# Fitting a helical minibinder to an anti-sigma factor antagonist

A phenylalanine, its ring projecting from a helix one turn before a glycine, was the landmark of this site. The target was a bacterial anti-sigma factor antagonist, possibly a single domain of the protein, and the binder was a 63-residue helical miniprotein. Every structure and binding effect described here was computed, not measured.

Target sequence: MKLNIKNEEGIVSITIEGNLVGSDNNELNTELQKIIDSGMVKLIVNMKNVAQLDSFALGILATSGSEIESRNGKLKFAELQPFVATLFKMMRMNDLFDIYDTYEEALDSFKK

Starting binder: MTLEELFDKYLSEAARMVENGEAEDEADVEELVARAVRDLEEEGYSPSDIHQLVSALRYIASR

Co-folded model of the target and the binder:
Amino acid sequence: MKLNIKNEEGIVSITIEGNLVGSDNNELNTELQKIIDSGMVKLIVNMKNVAQLDSFALGILATSGSEIESRNGKLKFAELQPFVATLFKMMRMNDLFDIYDTYEEALDSFKK
Amino acid sequence: MTLEELFDKYLSEAARMVENGEAEDEADVEELVARAVRDLEEEGYSPSDIHQLVSALRYIASR
Repeated sequence: MKLNIKNEEGIVSITIEGNLVGSDNNELNTELQKIIDSGMVKLIVNMKNVAQLDSFALGILATSGSEIESRNGKLKFAELQPFVATLFKMMRMNDLFDIYDTYEEALDSFKK
Repeated sequence: MTLEELFDKYLSEAARMVENGEAEDEADVEELVARAVRDLEEEGYSPSDIHQLVSALRYIASR
């Protein structure tokens, strides 16, 4: 699993390359915490290349989202594959997070 | 149970409580949290793991 991280005018975009299962989740958690600790609270997770994630990964995303919101930020998701989109609906993640069909829509949502 | 299995168990239950309207009662949410804490402590998982699950449970239940 690889993470590509980009900062464009205070909006941090994380593109995940691979599945969020097992020990790979530790790297995601570490990178999310670094971003949050640095004070960046406008985050987009681009999941176009993620076919699977486990429940520990969902926990990381939920906890990170909660922390970001406590700092008046937002964690947003873009380009969910069909299986991942179904899992997000089953776990009520659609109620917690703004989810966009395209990265560009997610980016535009932060630009008021 | 593994950490992933416990996360699956409790996150799924939180999601079901929200769907059924049960998460509106703080006492029911606190009971879920208490059960999750007890299970993770009994299996010997770290305080960090417990905090992560509890934070996720409360966040999901807030909706």

The binder faced that phenylalanine, F56, and its surroundings with helices 1 and 3. Each variant made one mutation in the reference, meaning the best design so far. Mutated positions always belong to the binder.

## 1. E19→Y

E19, on helix 1, only grazed target R92. What E19→Y did, basically, was sharply reduce predicted binding. The variant had no reliable pose, and so small an original contact did not explain so large a loss.

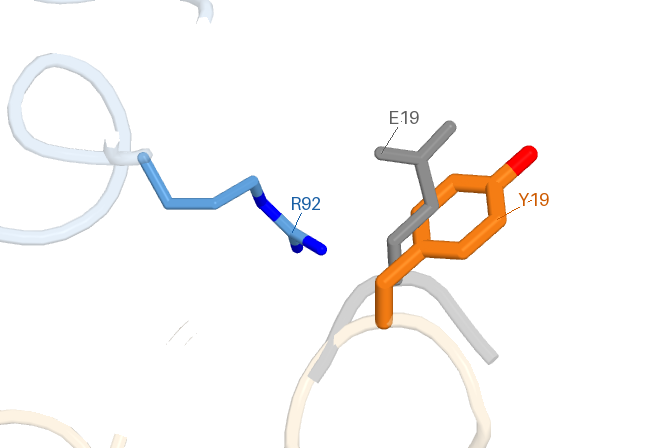
E19→Y near target R92, with the old side chain gray, the new one orange and target residues blue. The close-ups each come from a single predicted structure, whose polar contacts are dashed; the text follows the consensus of the predictions, so the two can differ.

## 2. R63→H

R63, at the binder's tail, lay against target D95 and L96. Versus the reference, R63→H was predicted to bind better. Histidine kept L96 and gave up D95. A compact ring may have suited the leucine, though the contacts offered no clear explanation. H63 was carried forward.

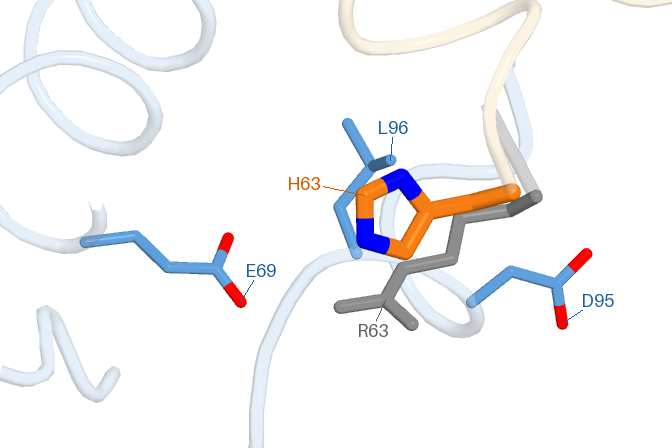
R63→H with target E69, D95 and L96.

## 3. Y59→F

Y59, on helix 3, covered target A62, G65, S66, E69, L96 and F97, and hydrogen-bonded to E69. Given Y59→F, the model expected essentially unaltered binding. Phenylalanine kept the packing without the hydrogen bond, suggesting that the hydroxyl added little. The reference retained tyrosine.

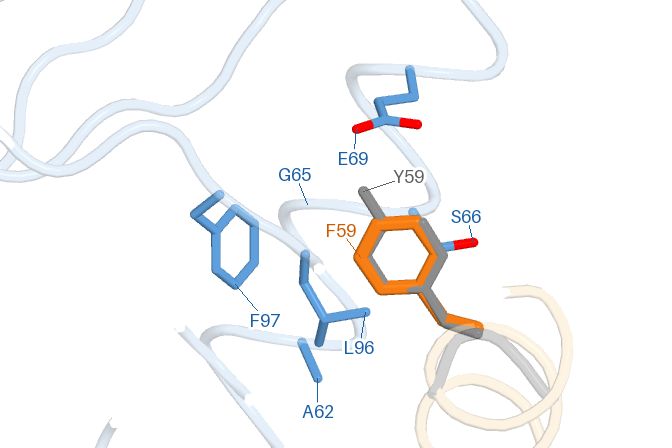
Y59→F among target A62, G65, S66, E69, L96 and F97.

## 4. E4→N

In the reference, E4 on helix 1 rested against target D54. E4→N was likely an improvement in predicted binding. Asparagine stayed on D54 and added hydrogen bonds to the backbone of target S55 and F56. A short, neutral amide could plausibly satisfy that backbone without placing a negative charge beside the aspartate. N4 joined the reference.

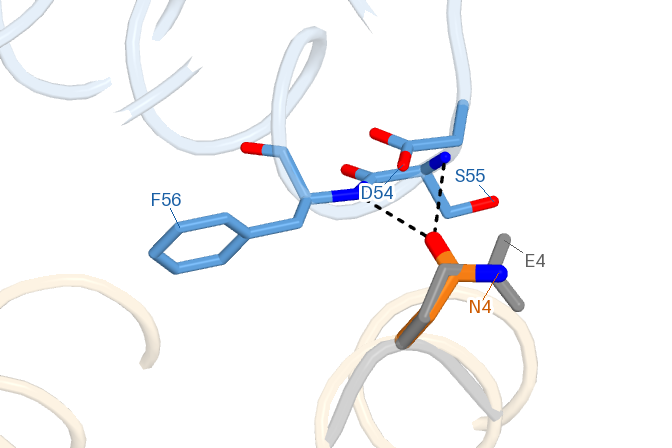
E4→N beside target D54, S55 and F56.

## 5. A15→K

A15, on helix 1, nestled against target M91 and R92. What A15→K did, basically, was cut predicted binding severely. No dependable pose emerged. Lysine probably needed more room than this spot offered, and it brought a positive charge toward the arginine. It was discarded.

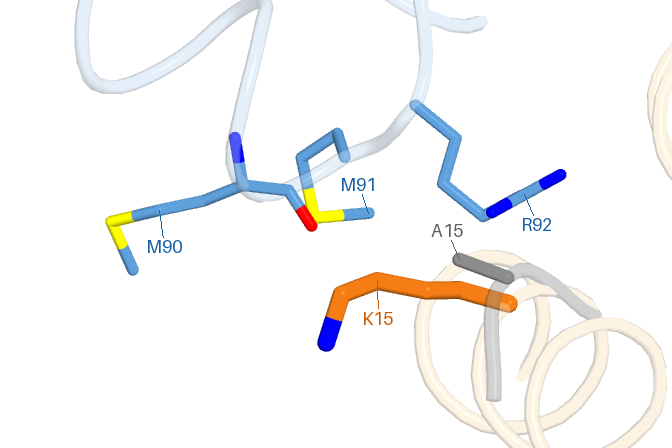
A15→K near target M90, M91 and R92.

## 6. L3→Q

L3, near the start of helix 1, leaned on target F56. Versus the reference, L3→Q was predicted to bind far worse. The model could not place the variant with confidence. A polar amide was presumably a poor substitute for leucine's hydrocarbon against an aromatic ring, and L3 stayed.

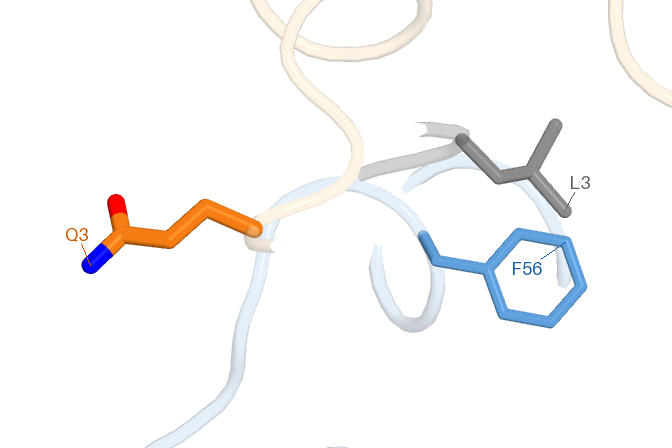
L3→Q near target F56, with the variant laid onto the earlier design's pose.

## 7. L11→V

L11, midway along helix 1, met target L58. Given L11→V, the model expected greatly diminished binding. The complex had no trustworthy arrangement. Valine is shorter than leucine and branches next to the backbone, so it may have failed to reach L58 while also suiting the helix less well. L11 was kept.

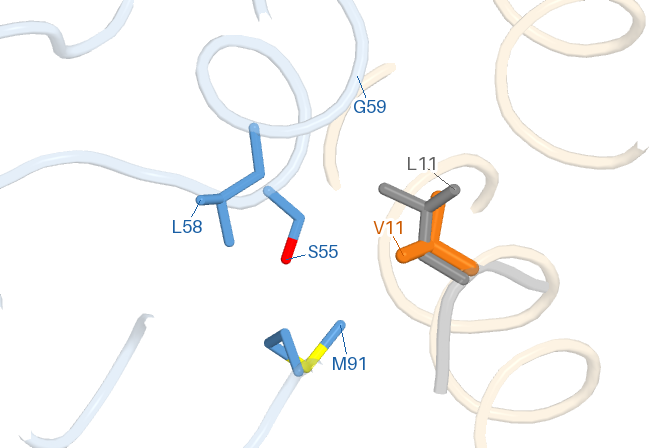
L11→V with target S55, L58, G59 and M91.

## 8. Y59→A

Y59 spread its ring over the target patch formed by A62, G65, S66, E69, L96 and F97. Y59→A was likely a major setback for predicted binding. Alanine merely brushed A62, S66 and L96. Elsewhere, binder A56 gained contact with target G59, and binder D8 stopped packing against target S55. Read alongside the phenylalanine variant, this pointed to the ring as the useful part of Y59, which remained.

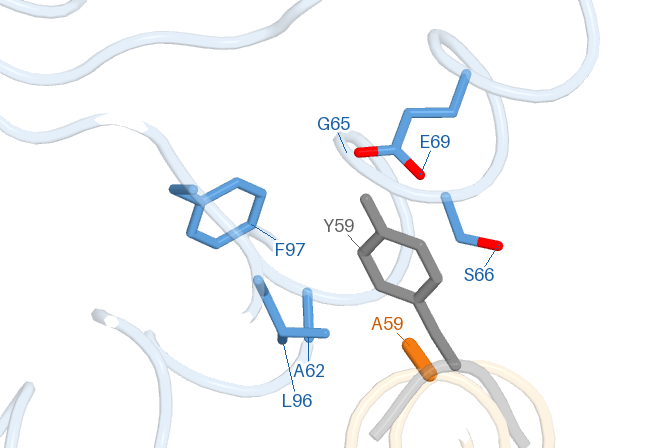
Y59→A among target A62, G65, S66, E69, L96 and F97.

## 9. F7→L

F7, on helix 1, lay across target S55, F56 and G59. What F7→L did, basically, was lower predicted binding steeply. The variant yielded no convincing pose. Glycine has no side chain and leaves a hollow on a helix, which a broad ring may have filled better than leucine could. F7 stayed.

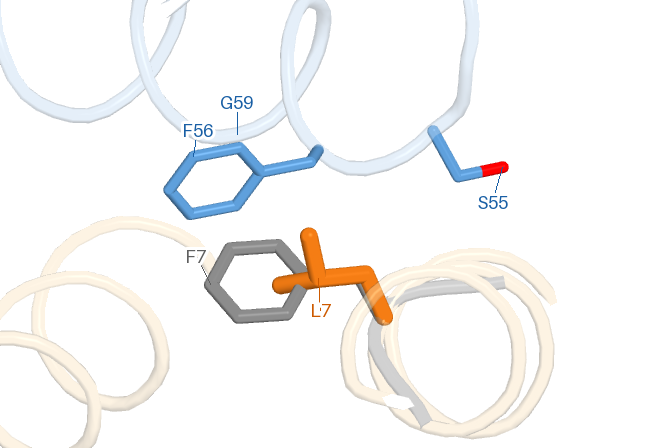
F7→L near target S55, F56 and G59, with the variant laid onto the earlier design's pose.

## 10. L11→F

L11 had target L58 as its packing partner. Versus the reference, L11→F was predicted to bind much worse. The ring reached both L58 and G59, and binder N4 and Q52 picked up target S55 and G59, respectively. However, binder D8 lost its packing on target S55, binder A15 left target M91, and binder A56 lost its backbone hydrogen bond to target T63.

The extra bulk probably shifted the interface. With valine also disfavored, this position appeared to need leucine's size and shape, and it kept them.

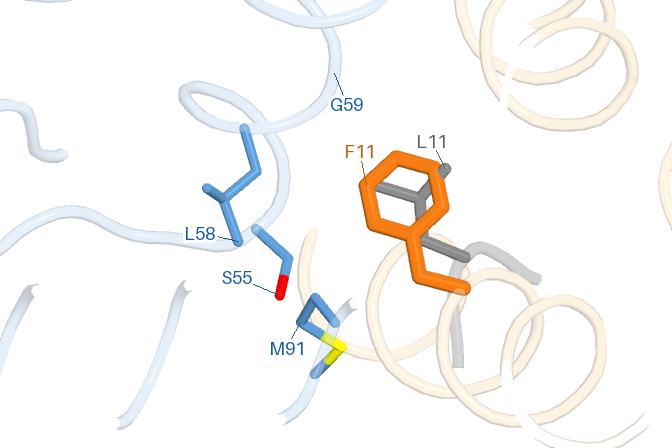
L11→F with target S55, L58, G59 and M91.

## 11. E19→L

E19 sat at the rim of the interface, just reaching target R92. Given E19→L, the model expected diminished binding. Leucine touched R92 just as lightly, so the contacts did not account for the decline. Like tyrosine, it may have put a hydrophobic group where there was little to bury it against. It was not adopted.

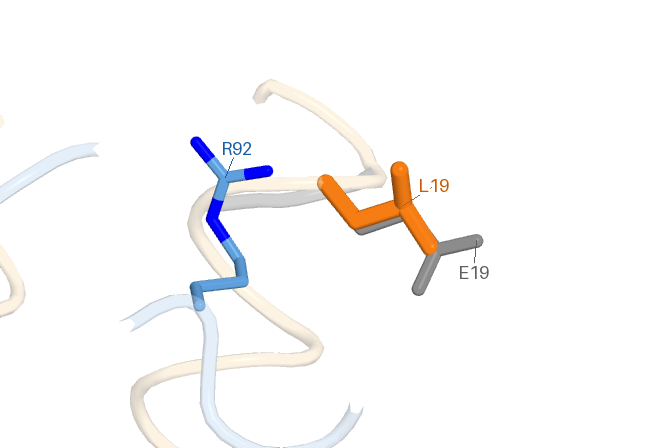
E19→L near target R92.

## 12. Q52→I

Q52, on helix 3, contacted target I60 and T63, with a backbone hydrogen bond to T63. Q52→I was likely a large improvement in predicted binding. Isoleucine packed against target F56, G59 and I60, giving up the packing on T63 but keeping the hydrogen bond. Binder A56 also settled onto target G59, while binder D8 lost its packing on target S55.

A branched hydrocarbon probably matched this nonpolar patch better than glutamine's amide had. I52 entered the reference.

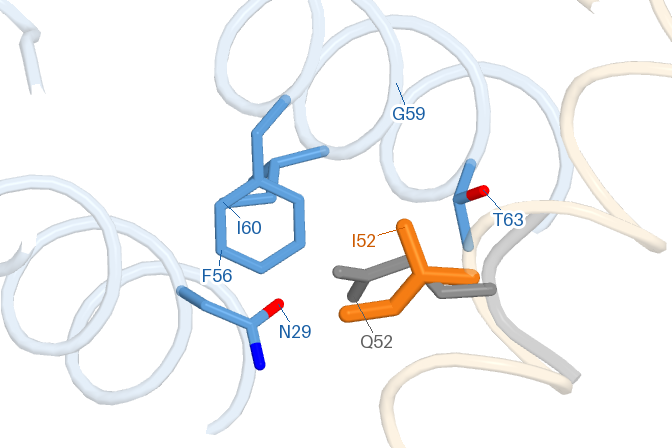
Q52→I with target N29, F56, G59, I60 and T63.

## 13. D49→L

D49, a turn earlier on helix 3, made only glancing contact with target F56. What D49→L did, basically, was weaken predicted binding greatly. Leucine did pack against F56, while binder I60 lost contact with target M93. These changes did not readily explain the result. Aspartate near the start of a helix often stabilizes it, and that may have been its role here. D49 was retained.

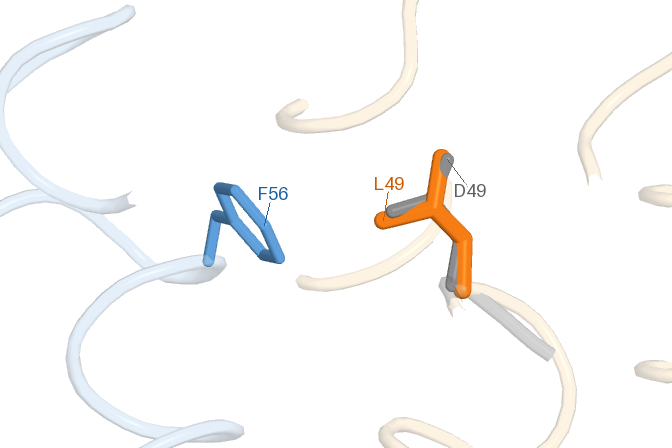
D49→L beside target F56.

## 14. F7→L

In the reference now carrying I52, F7 still spanned target S55, F56 and G59. Versus this reference, F7→L was predicted to bind far worse. This time there was a pose to inspect: leucine held S55 and F56 but missed G59. Binder L11 also lost target L58, and binder I60 lost target M93. This supported the idea that the ring filled the space over the glycine, and F7 remained.

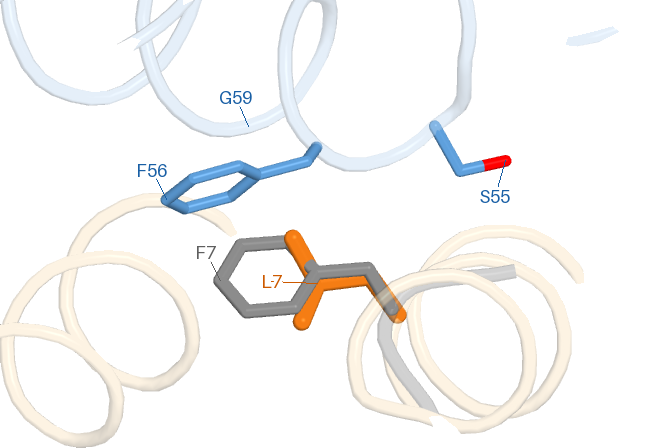
F7→L with target S55, F56 and G59.

## 15. Y59→F

With I52 present, Y59 still covered its patch from target A62 to F97 and hydrogen-bonded to E69. Given Y59→F, the model expected little change in binding. The ring's packing survived, while the hydrogen bond and the contact between binder I60 and target M93 disappeared. Neither seemed essential, but with no gain the reference kept Y59.

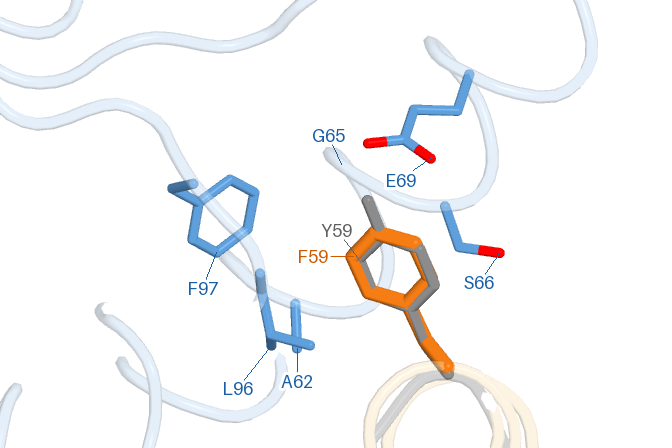
Y59→F among target A62, G65, S66, E69, L96 and F97.

## 16. E19→R

E19 still made only faint contact with target R92. E19→R was likely a wash for predicted binding. Arginine hydrogen-bonded to the backbone of target M90, and binder I60 lost target M93. Since reversing the charge was tolerated while leucine and tyrosine were not, this edge position seemed to prefer a flexible, charged side chain of either sign. E19 stayed.

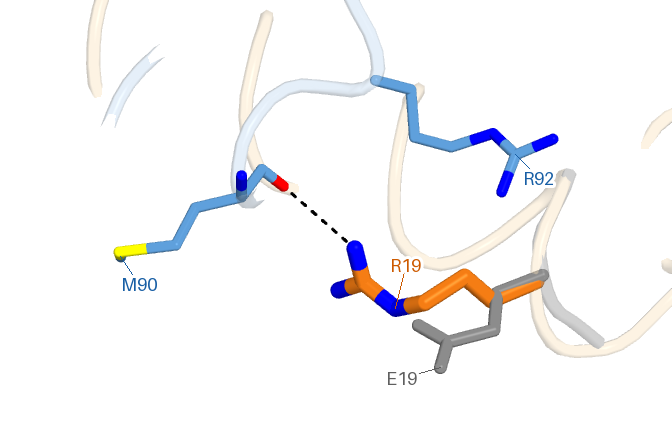
E19→R near target M90 and R92.

## 17. L3→A

L3 continued to pack against target F56. What L3→A did, basically, was reduce predicted binding. Alanine made no consistent contact with the target. Together with the glutamine variant, this suggested that position 3 needed both nonpolar character and enough length to reach the ring. L3 was kept.

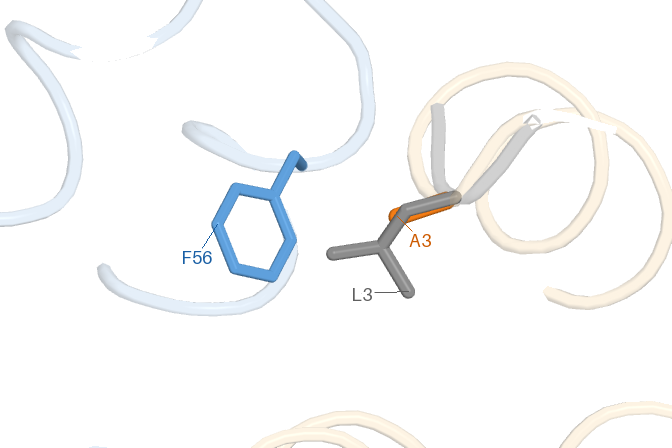
L3→A near target F56.

## What the target wanted

The best design was variant 12, which carried E4→N + Q52→I + R63→H. It was predicted to bind far better than the starting binder, and its modelled interface was confident.

Final binder: MTLNELFDKYLSEAARMVENGEAEDEADVEELVARAVRDLEEEGYSPSDIHILVSALRYIASH

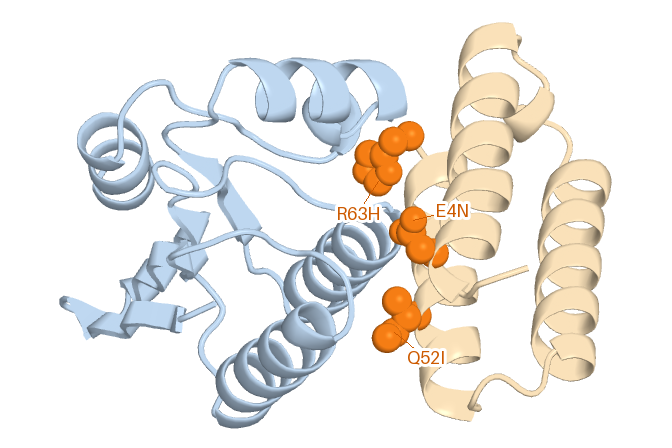
The final complex, with the target pale blue, the binder pale orange and side chains that differ from the start as orange spheres.

The predictions favored a closely fitted nonpolar core around target F56, L58, G59 and I60. On the binder, that meant leucine at 3, phenylalanine at 7, leucine at 11 and isoleucine at 52. Position 59 needed an aromatic ring over the patch that included target A62, G65, L96 and F97, with the hydroxyl optional.

Around that core, the predictions favored a short, neutral hydrogen-bonding residue at binder position 4, beside target D54, and histidine over arginine at 63, against target L96. They also favored keeping a small alanine at 15, aspartate at 49 and a charged residue at 19.

The changes to avoid were shrinking the core side chains, making position 3 polar, enlarging 11, placing lysine at 15, and putting hydrophobic residues at 19 or 49. An added contact was no guarantee of better predicted binding, because the side chain also had to fit its surroundings.